Side-chain substitutions in a minibinder against a STAS/SEC14 domain protein

The target, a STAS/SEC14 domain-containing protein from Hymenobacteraceae, or possibly one domain of it: MGRTILLIEPYVTIGVDPETKILYVDWWGDVTKQNVLDGCQQLLGLLEKEKCNMILNNNSNVTSHWKATAIWAATIGFMHLDQTSCAYFAWVKPPKSNLTSDYGSRLDVRNVKVEIFESQLAAERWLLSIGQKLAVRKKEPMYAA

The starting binder, 63 residues long with three helices: MTDKEIVRGYMEKHGLTSEEALKDLKKMLRTIHDEELGDVSEEDIKELTKPFIKILDEIEADN

This is the structural model for those sequences.
């Protein structure tokens, strides 16, 4: 089963996997400042509706460079994300980025575990492993009276 | 939602003072800024935090 598409724009596609409940955010191309502002607003609205706890944010196909306003939007966006159902945010870094997994832990997003990856495959493995751990804990026996 | 509402909600959720919220912001800014530009100076951080400090001042004034 493929993803259920929730938003398609020339610069971003947002979908949800109905089995894993991972919200996929795929950015593409020469993403402008306004694209980031609009896309983040749409993402947060969709999070409120879908109540997903895992996001895979993929910047690997982005060709533009970040600007100060996009940095501002990302920081305020993380403060907003902290106030949603999201608990895990996998960030696939853009090309030629110096961002590492150590930097993810330094974002200090209090309720959201942010991890940074070089590939979508690695990011997806991480989120799937979290889902498997939660499923194992849910299957532990409950002893009724 | 405005930036002010987002920041207020974040502070209320975690019981943060303005100083603690600013510390969180500075960590995020340094991390994201270093990705694109390398080492960030204290002057760069000061400029990037000005709009946030204005928001914090407005929140304190409301209280």
């Amino acid at each position: 089963m493929g993803r259920t598409i929730l938003l398609i724009e020339p610069y971003v596609t947002i979908g949800v996997d109905p089995e894993t409940k991972i919200l996929y955010v795929d950015w593409w191309g020469d993403v402008t400042k306004q694209n980031v502002l609009d896309g983040c607003q749409q993402l947060l609205g969709l999070l409120e509706k879908e109540k997903c706890n895992m996001i895979l944010n993929n910047n690997s196909n982005v060709t533009s460079h970040w600007k100060a306003t996009a940095i501002w939007a990302a920081t305020i966006g993380f403060m907003h994300l902290d106030q949603t159902s999201c608990a895990y945010f996998a960030w696939v870094k853009p090309p030629k980025s110096n961002l590492t997994s150590d930097y993810g832990s330094r974002l200090d997003v209090r309720n959201v575990k942010v991890e940074i990856f070089e590939s979508q495959l690695a990011a997806e493995r991480w989120l799937l492993s979290i889902g498997q751990k939660l499923a194992v804990r849910k299957k532990e026996p409950m002893y009724a009276a | 939602m405005t930036d002010k509402e987002i920041v207020r909600g974040y502070m209320e959720k975690h019981g943060l003072t303005s100083e603690e919220a600013l510390k969180d912001l500075k960590k995020m800014l340094r991390t994201i800024h270093d990705e694109e530009l390398g080492d960030v100076s204290e002057e760069d951080i000061k400029e990037l935090t000005k709009p946030f400090i204005k928001i914090l001042d407005e929140i304190e004034a409301d209280n």

The site centers on a largely hydrophobic target helix bearing Ile71, Trp72, Thr75, Ile76 and Met79, bordered by polar Asp82 and Gln83 and a loop carrying Leu107, Asp108 and Arg110. All structures and changes in binding here are computed, not measured. Every substitution is in the binder, and each design is made from the running best, initially the starting binder.

1. Binder Gly9 grazes target Gln83, while binder Tyr10 rests against target Met79 and Asp82 and makes a backbone hydrogen bond to Gln83. Is binding gained or reduced with G9H/Y10F? Predicted binding is greatly reduced. The model cannot place this binder reliably, so no contacts show whether the added histidine or the missing hydroxyl is responsible.

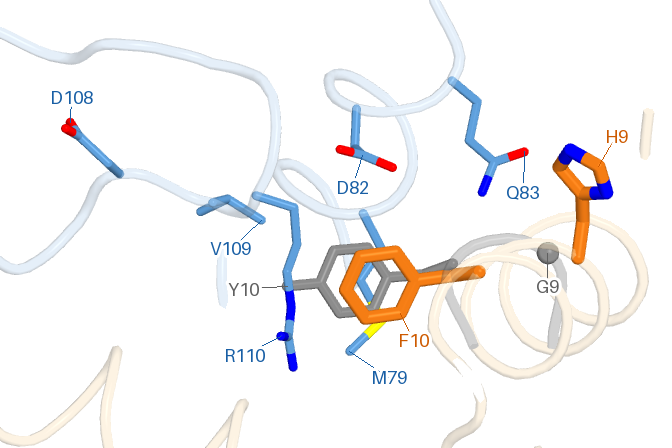
G9H/Y10F near target Met79, Asp82, Gln83 and Arg110, with old side chains gray, new ones orange and target residues blue. Only one of the repeated predictions is pictured each time, with dashes for its possible hydrogen bonds; the text follows the consensus of the predictions, so the two can differ.

2. Binder Tyr10 meets target Met79, Asp82 and Gln83, and binder Ile32, on helix 2, lies against target Ile71 and Leu107. What is the verdict on Y10Q/I32A? Strongly detrimental, by prediction. No dependable binding arrangement emerges. Both substitutions remove hydrophobic surface, a plausible cost at this site, but their effects cannot be separated.

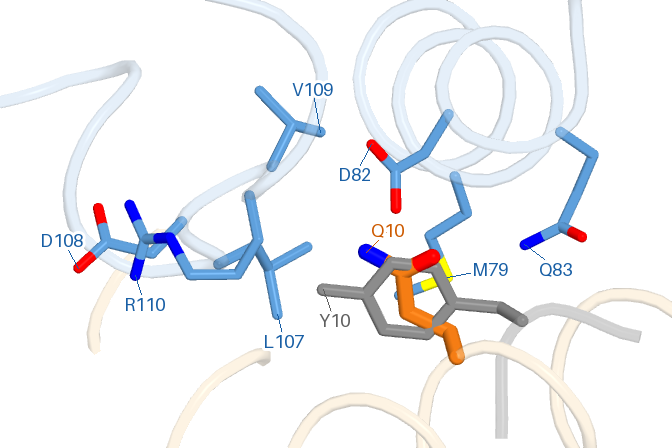
Y10Q beside target Met79, Asp82, Gln83 and Arg110.

3. Binder Ile6 nestles against target Ile76, Met79 and His80, with a backbone hydrogen bond to Gln83. Binder Glu35 hydrogen-bonds to target Ser97 and touches Leu99. Would I6F/E35W be preferred over the running best? No, the running best is predicted to bind far better. The placement is too uncertain to interpret, though either aromatic ring might be too bulky.

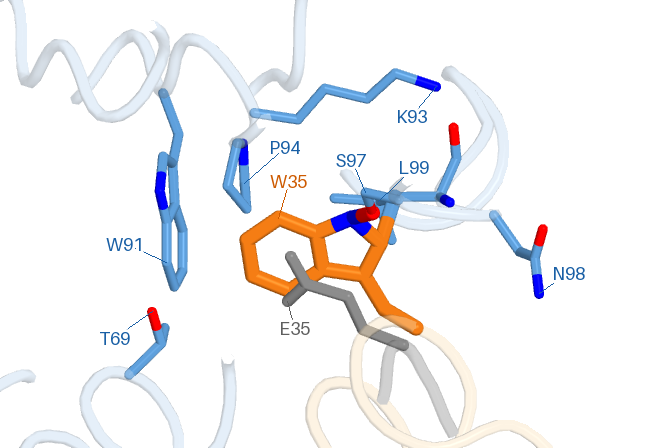
E35W among target Trp91, Lys93, Ser97 and Leu99.

4. On helix 1, binder Ile6 contacts target Ile76, Met79 and His80, while binder Lys13 hydrogen-bonds to the backbone of target Asp82 and leans on Gln83. Would I6T/K13V hurt the binder's grip? No, predicted binding holds about steady, and the running best stays. Thr6 keeps the isoleucine's contacts, probably because it is also branched at the beta carbon. Val13 only brushes target Asn111, so the lysine's hydrogen bond seems dispensable.

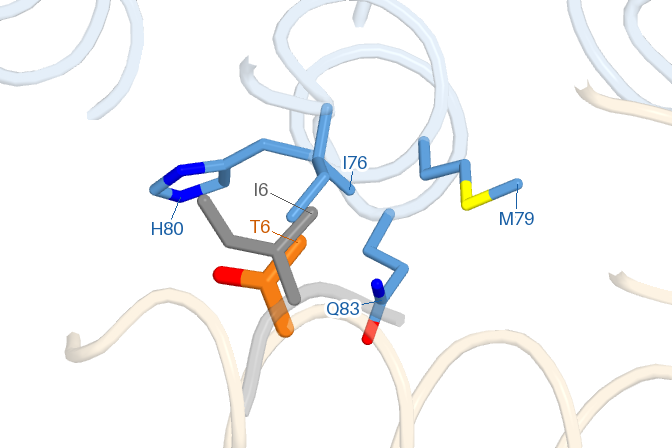
I6T against target Ile76, Met79, His80 and Gln83.

5. Binder Ile32 touches target Ile71 and Leu107, and binder Leu48, on helix 3, just reaches target Ala68 and Trp72. Is binding gained or reduced with I32T/L48A? It is sharply reduced in the prediction. The binder shifts, Thr32 retains target Ile71 but loses Leu107, and Ala48 only skims target Trp72. Smaller, less hydrophobic side chains probably cover this surface less well.

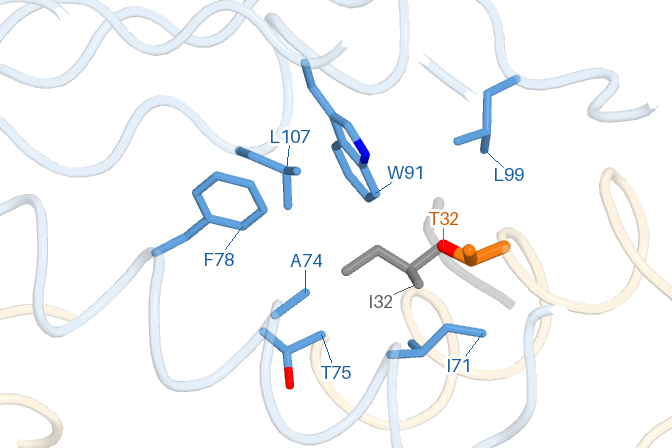
I32T with target Ile71, Phe78, Trp91 and Leu107.

6. Binder Asp3 makes marginal contact with target Trp72 and Ile76, as binder Gly9 does with target Gln83. What is the verdict on D3Y/G9M? Highly detrimental to modelled binding. Tyr3 reaches target Leu37 and Ile76, and Met9 meets target Gln83, but binder Ile6 loses its backbone hydrogen bond to that glutamine. Together with design 1, this suggests that a large residue at position 9 crowds the target, though neither design isolates it.

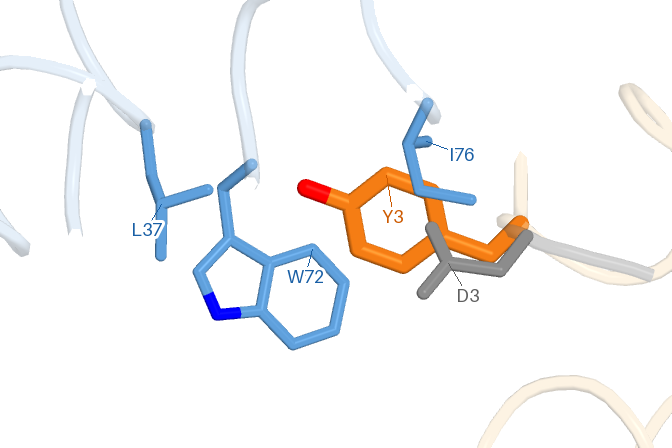
D3Y near target Leu37, Trp72 and Ile76.

7. On helix 2, binder Met28 lies against target Thr75 and Leu107, and binder Ile32 against target Ile71 and Leu107. Would M28L/I32T be preferred for engaging the target? No, the running best is expected to bind better. Leu28 keeps the methionine's partners and adds target Val109, whereas Thr32 merely grazes target Ala74, Tyr103 and Leu107. Every design that shrinks position 32 fares worse, suggesting a need for hydrophobic bulk there.

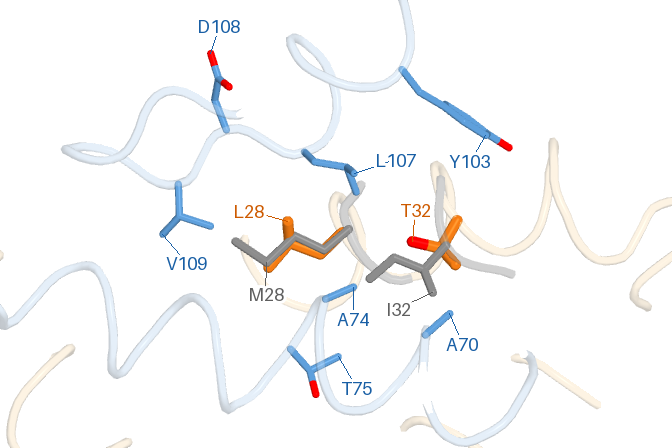
M28L/I32T beside target Ala74, Thr75, Tyr103, Leu107 and Val109.

8. Binder His14, on helix 1, hydrogen-bonds to target Asp82 and touches Arg110, while binder Val40 sits in a loop without a lasting target contact. Would H14N/V40L hurt the binder's grip? No, it is predicted to improve it, and this becomes the running best. Asn14 keeps both partners and adds a hydrogen bond to target Asn111, while Leu40 still has no consistent partner. A compact amide that both donates and accepts hydrogen bonds may suit this polar edge, although an indirect contribution from Leu40 remains possible.

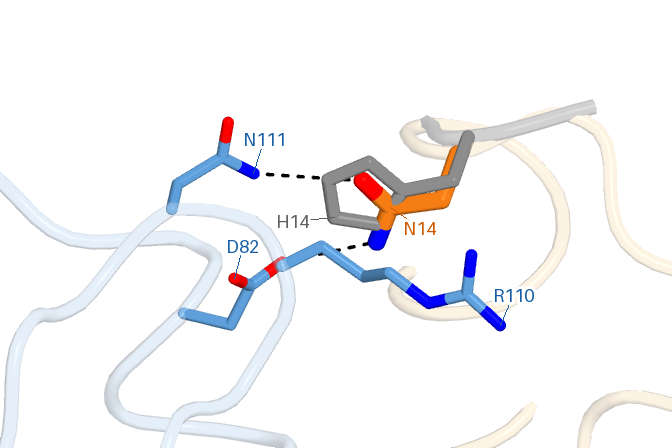
H14N with target Asp82, Arg110 and Asn111.

9. Binder Ile6 sits against target Ile76, Met79 and His80, and binder Leu48 now contacts target Ala68. Is binding gained or reduced with I6Y/L48M? Computed binding falls steeply. Tyr6 reaches target Leu44 and hydrogen-bonds to target Glu48, but gives up Ile76, Met79 and the backbone bond to Gln83. Binder Met48 moves to target Ile71. The ring probably cannot fit where isoleucine or threonine does, consistent with design 3.

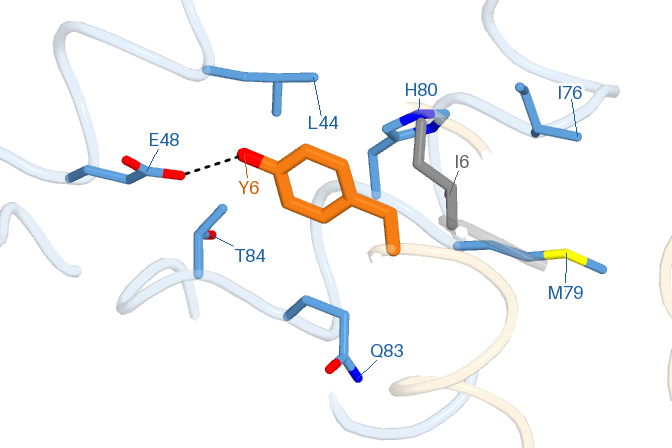
I6Y among target Leu44, Glu48, Met79, His80 and Gln83.

10. Binder Asp24 forms a salt bridge with target Arg110, and binder Leu29, further along helix 2, lightly touches target Ile71 and Thr75. What is the verdict on D24E/L29S? Strongly detrimental, the model predicts. Glu24 keeps the bridge and Ser29 the faint contacts, so these explain little, although binder Tyr10 and Leu16 lose touch with target Arg110. The longer acid may displace that arginine, or serine may destabilize the binder's helix.

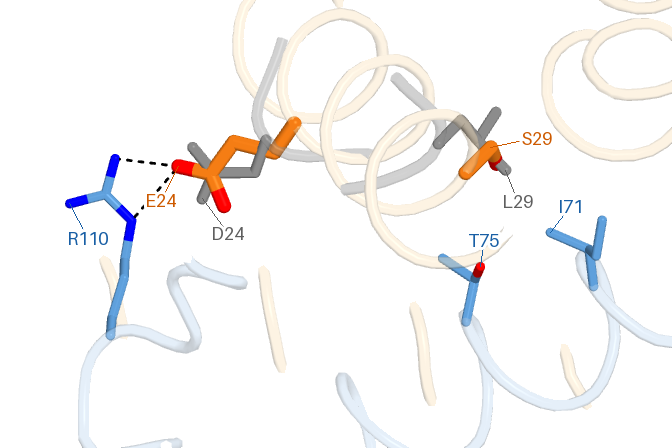
D24E/L29S near target Ile71, Thr75 and Arg110.

11. Binder Asp24 pairs with target Arg110, while binder Glu36 touches and hydrogen-bonds to target His65. Would D24E/E36D be preferred over the running best? No, the running best binds better in the prediction. The binder shifts, with Glu24 preserving the salt bridge and Asp36 leaving target His65 to hover near Ser97 and Leu99. Shorter reach at position 36 may matter, but D24E, shared with design 10, could equally be responsible.

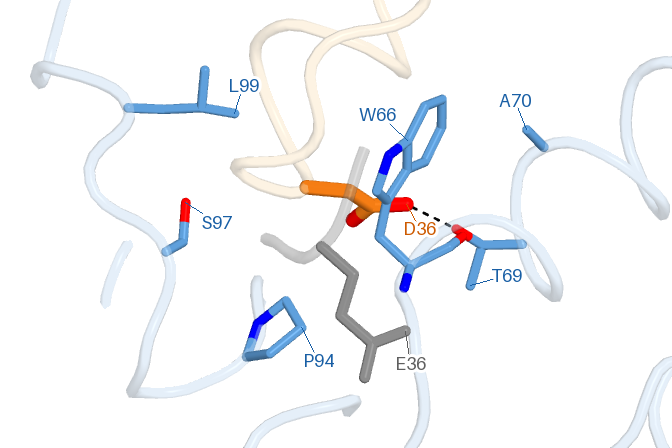
E36D near target Trp66, Ser97 and Leu99, with the old binder overlaid on the new pose.

12. Binder Leu25, on helix 2, rests on target Thr75 and Met79, and binder Leu40 has no regular partner on the target. Would L25F/L40I hurt the binder's grip? No, the predicted grip improves, and both substitutions join Asn14 in the running best. Phe25 keeps the leucine's contacts and extends to target Trp72, while Ile40 meets target Ala68. Binder Glu35 also gains a salt bridge with target Lys93. Fuller coverage of the hydrophobic helix is a likely reason, with either substitution potentially contributing.

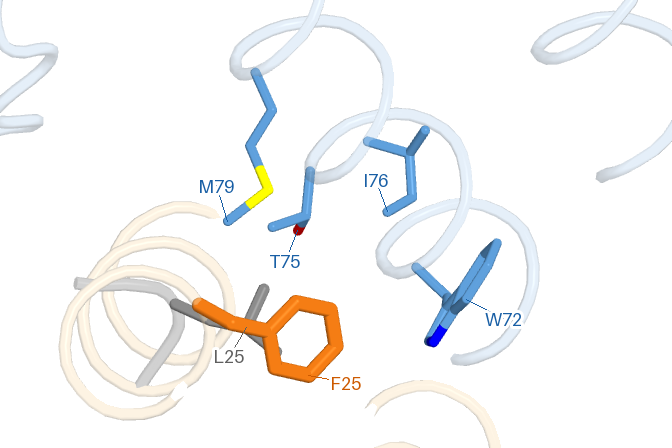
L25F against target Trp72, Thr75, Ile76 and Met79.

13. Binder Asp3 now lies against target Trp72, and binder Lys13 still engages the backbone of target Asp82 and touches Gln83. Is binding gained or reduced with D3N/K13L? Neither; predicted binding is essentially unchanged, and the pair is not kept. Asn3 stays on target Trp72, and Leu13 touches target Gln83 but lacks the hydrogen bond. As in design 4, that bond seems to add little, perhaps because water competes for it.

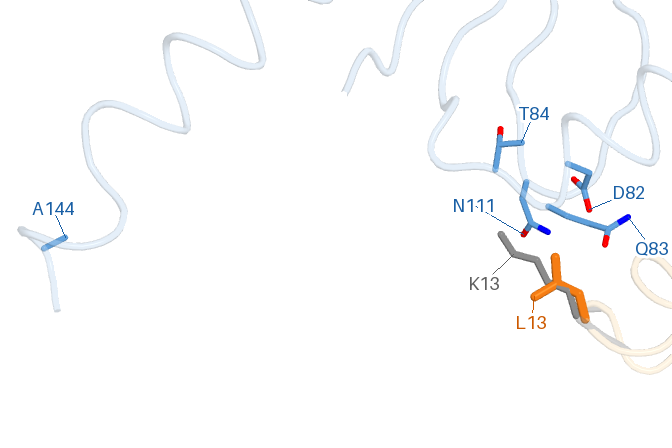
K13L beside target Asp82, Gln83 and Asn111.

14. Binder Ile6 contacts target Ile76, Met79 and His80, while binder Met28 spans target Thr75, Met79, Leu107 and Val109. What is the verdict on I6H/M28V? Severely detrimental to predicted binding. His6 keeps target His80 and the backbone bond to Gln83 but loses Ile76 and Met79. Val28 gains target Phe78 but loses Met79 and Val109. A ring at position 6 and a shorter chain at 28 plausibly leave target Met79 poorly covered.

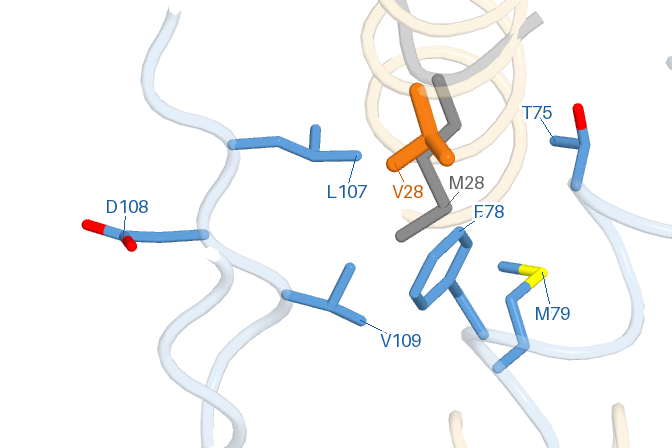
M28V with target Thr75, Phe78, Met79, Leu107 and Val109.

15. Binder Glu36 now hydrogen-bonds to target Asn59 and Trp91 and touches Ile71, while binder Asp39, in a loop, brushes target Trp66 and Lys67. Would E36K/D39E be preferred over the running best? No; neither is predicted to bind appreciably better. Lys36 only skims target His65 and Pro94. Glu39 gains contact with target His65, a backbone-to-backbone hydrogen bond with Trp66 and a salt bridge with Lys67. The gains and losses may cancel, or both may be small.

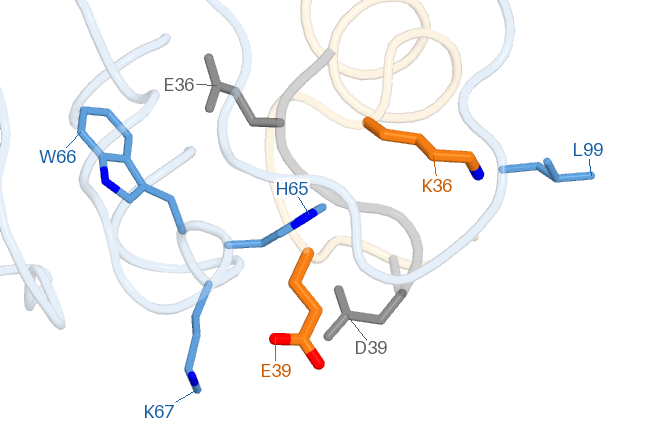
E36K/D39E near target His65, Trp66 and Lys67, with the old binder overlaid on the new pose.

16. Binder Glu36 engages target Asn59, Ile71 and Trp91, and binder Pro51, on helix 3, sits against target Trp72. Would E36R/P51S hurt the binder's grip? No, binding is expected to hold roughly steady, and the running best stays. Arg36 hardly reaches target Lys96 and Leu99, while Ser51 remains against target Trp72. Another tolerated charge reversal suggests that the hydrogen bonds of binder Glu36 are not essential.

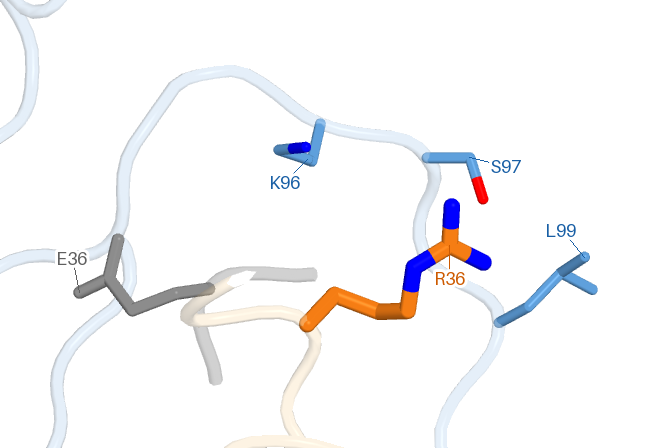
E36R near target Lys96, Ser97 and Leu99, with the old binder overlaid on the new pose.

The overall best is design 12, which differs from the start by H14N/L25F/V40I. It is predicted to bind far better than the starting binder, with a confidently modelled interface.

Its sequence: MTDKEIVRGYMEKNGLTSEEALKDFKKMLRTIHDEELGDISEEDIKELTKPFIKILDEIEADN

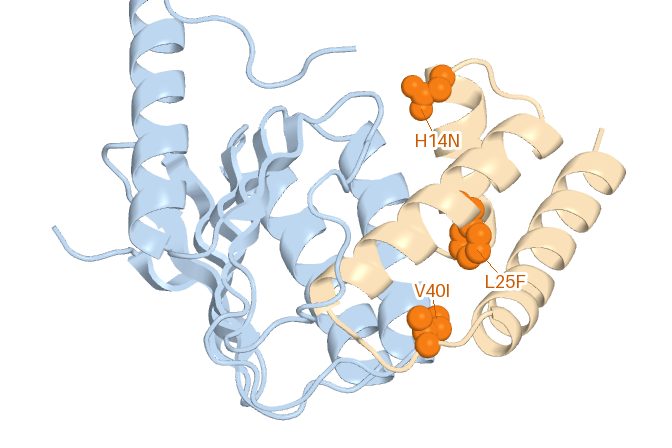
The final complex, with the target pale blue, the binder pale orange and the H14N/L25F/V40I side chains as orange spheres.

The predictions favor a binder that covers target Ile71, Trp72, Thr75, Ile76, Met79 and Leu107 with well-fitted hydrophobic side chains. On the binder, that means a compact branched residue at 6, tyrosine at 10, phenylalanine at 25, a long nonpolar chain at 28 and isoleucine at 32, supported by Ile40, Leu48, Phe52 and Ile55. At the polar edge, they favor binder Asn14 facing target Asp82 and Asn111, and binder Asp24 paired with target Arg110. Binder positions 13, 39 and 51 tolerate the replacements tried, and 36 accepts lysine or arginine.

The predictions disfavor designs with rings at binder position 6, bulk at 9, replacements for Tyr10, glutamate at 24, serine at 29, or smaller residues at 32. Because the substitutions all come in pairs, each of these single-position preferences remains an inference.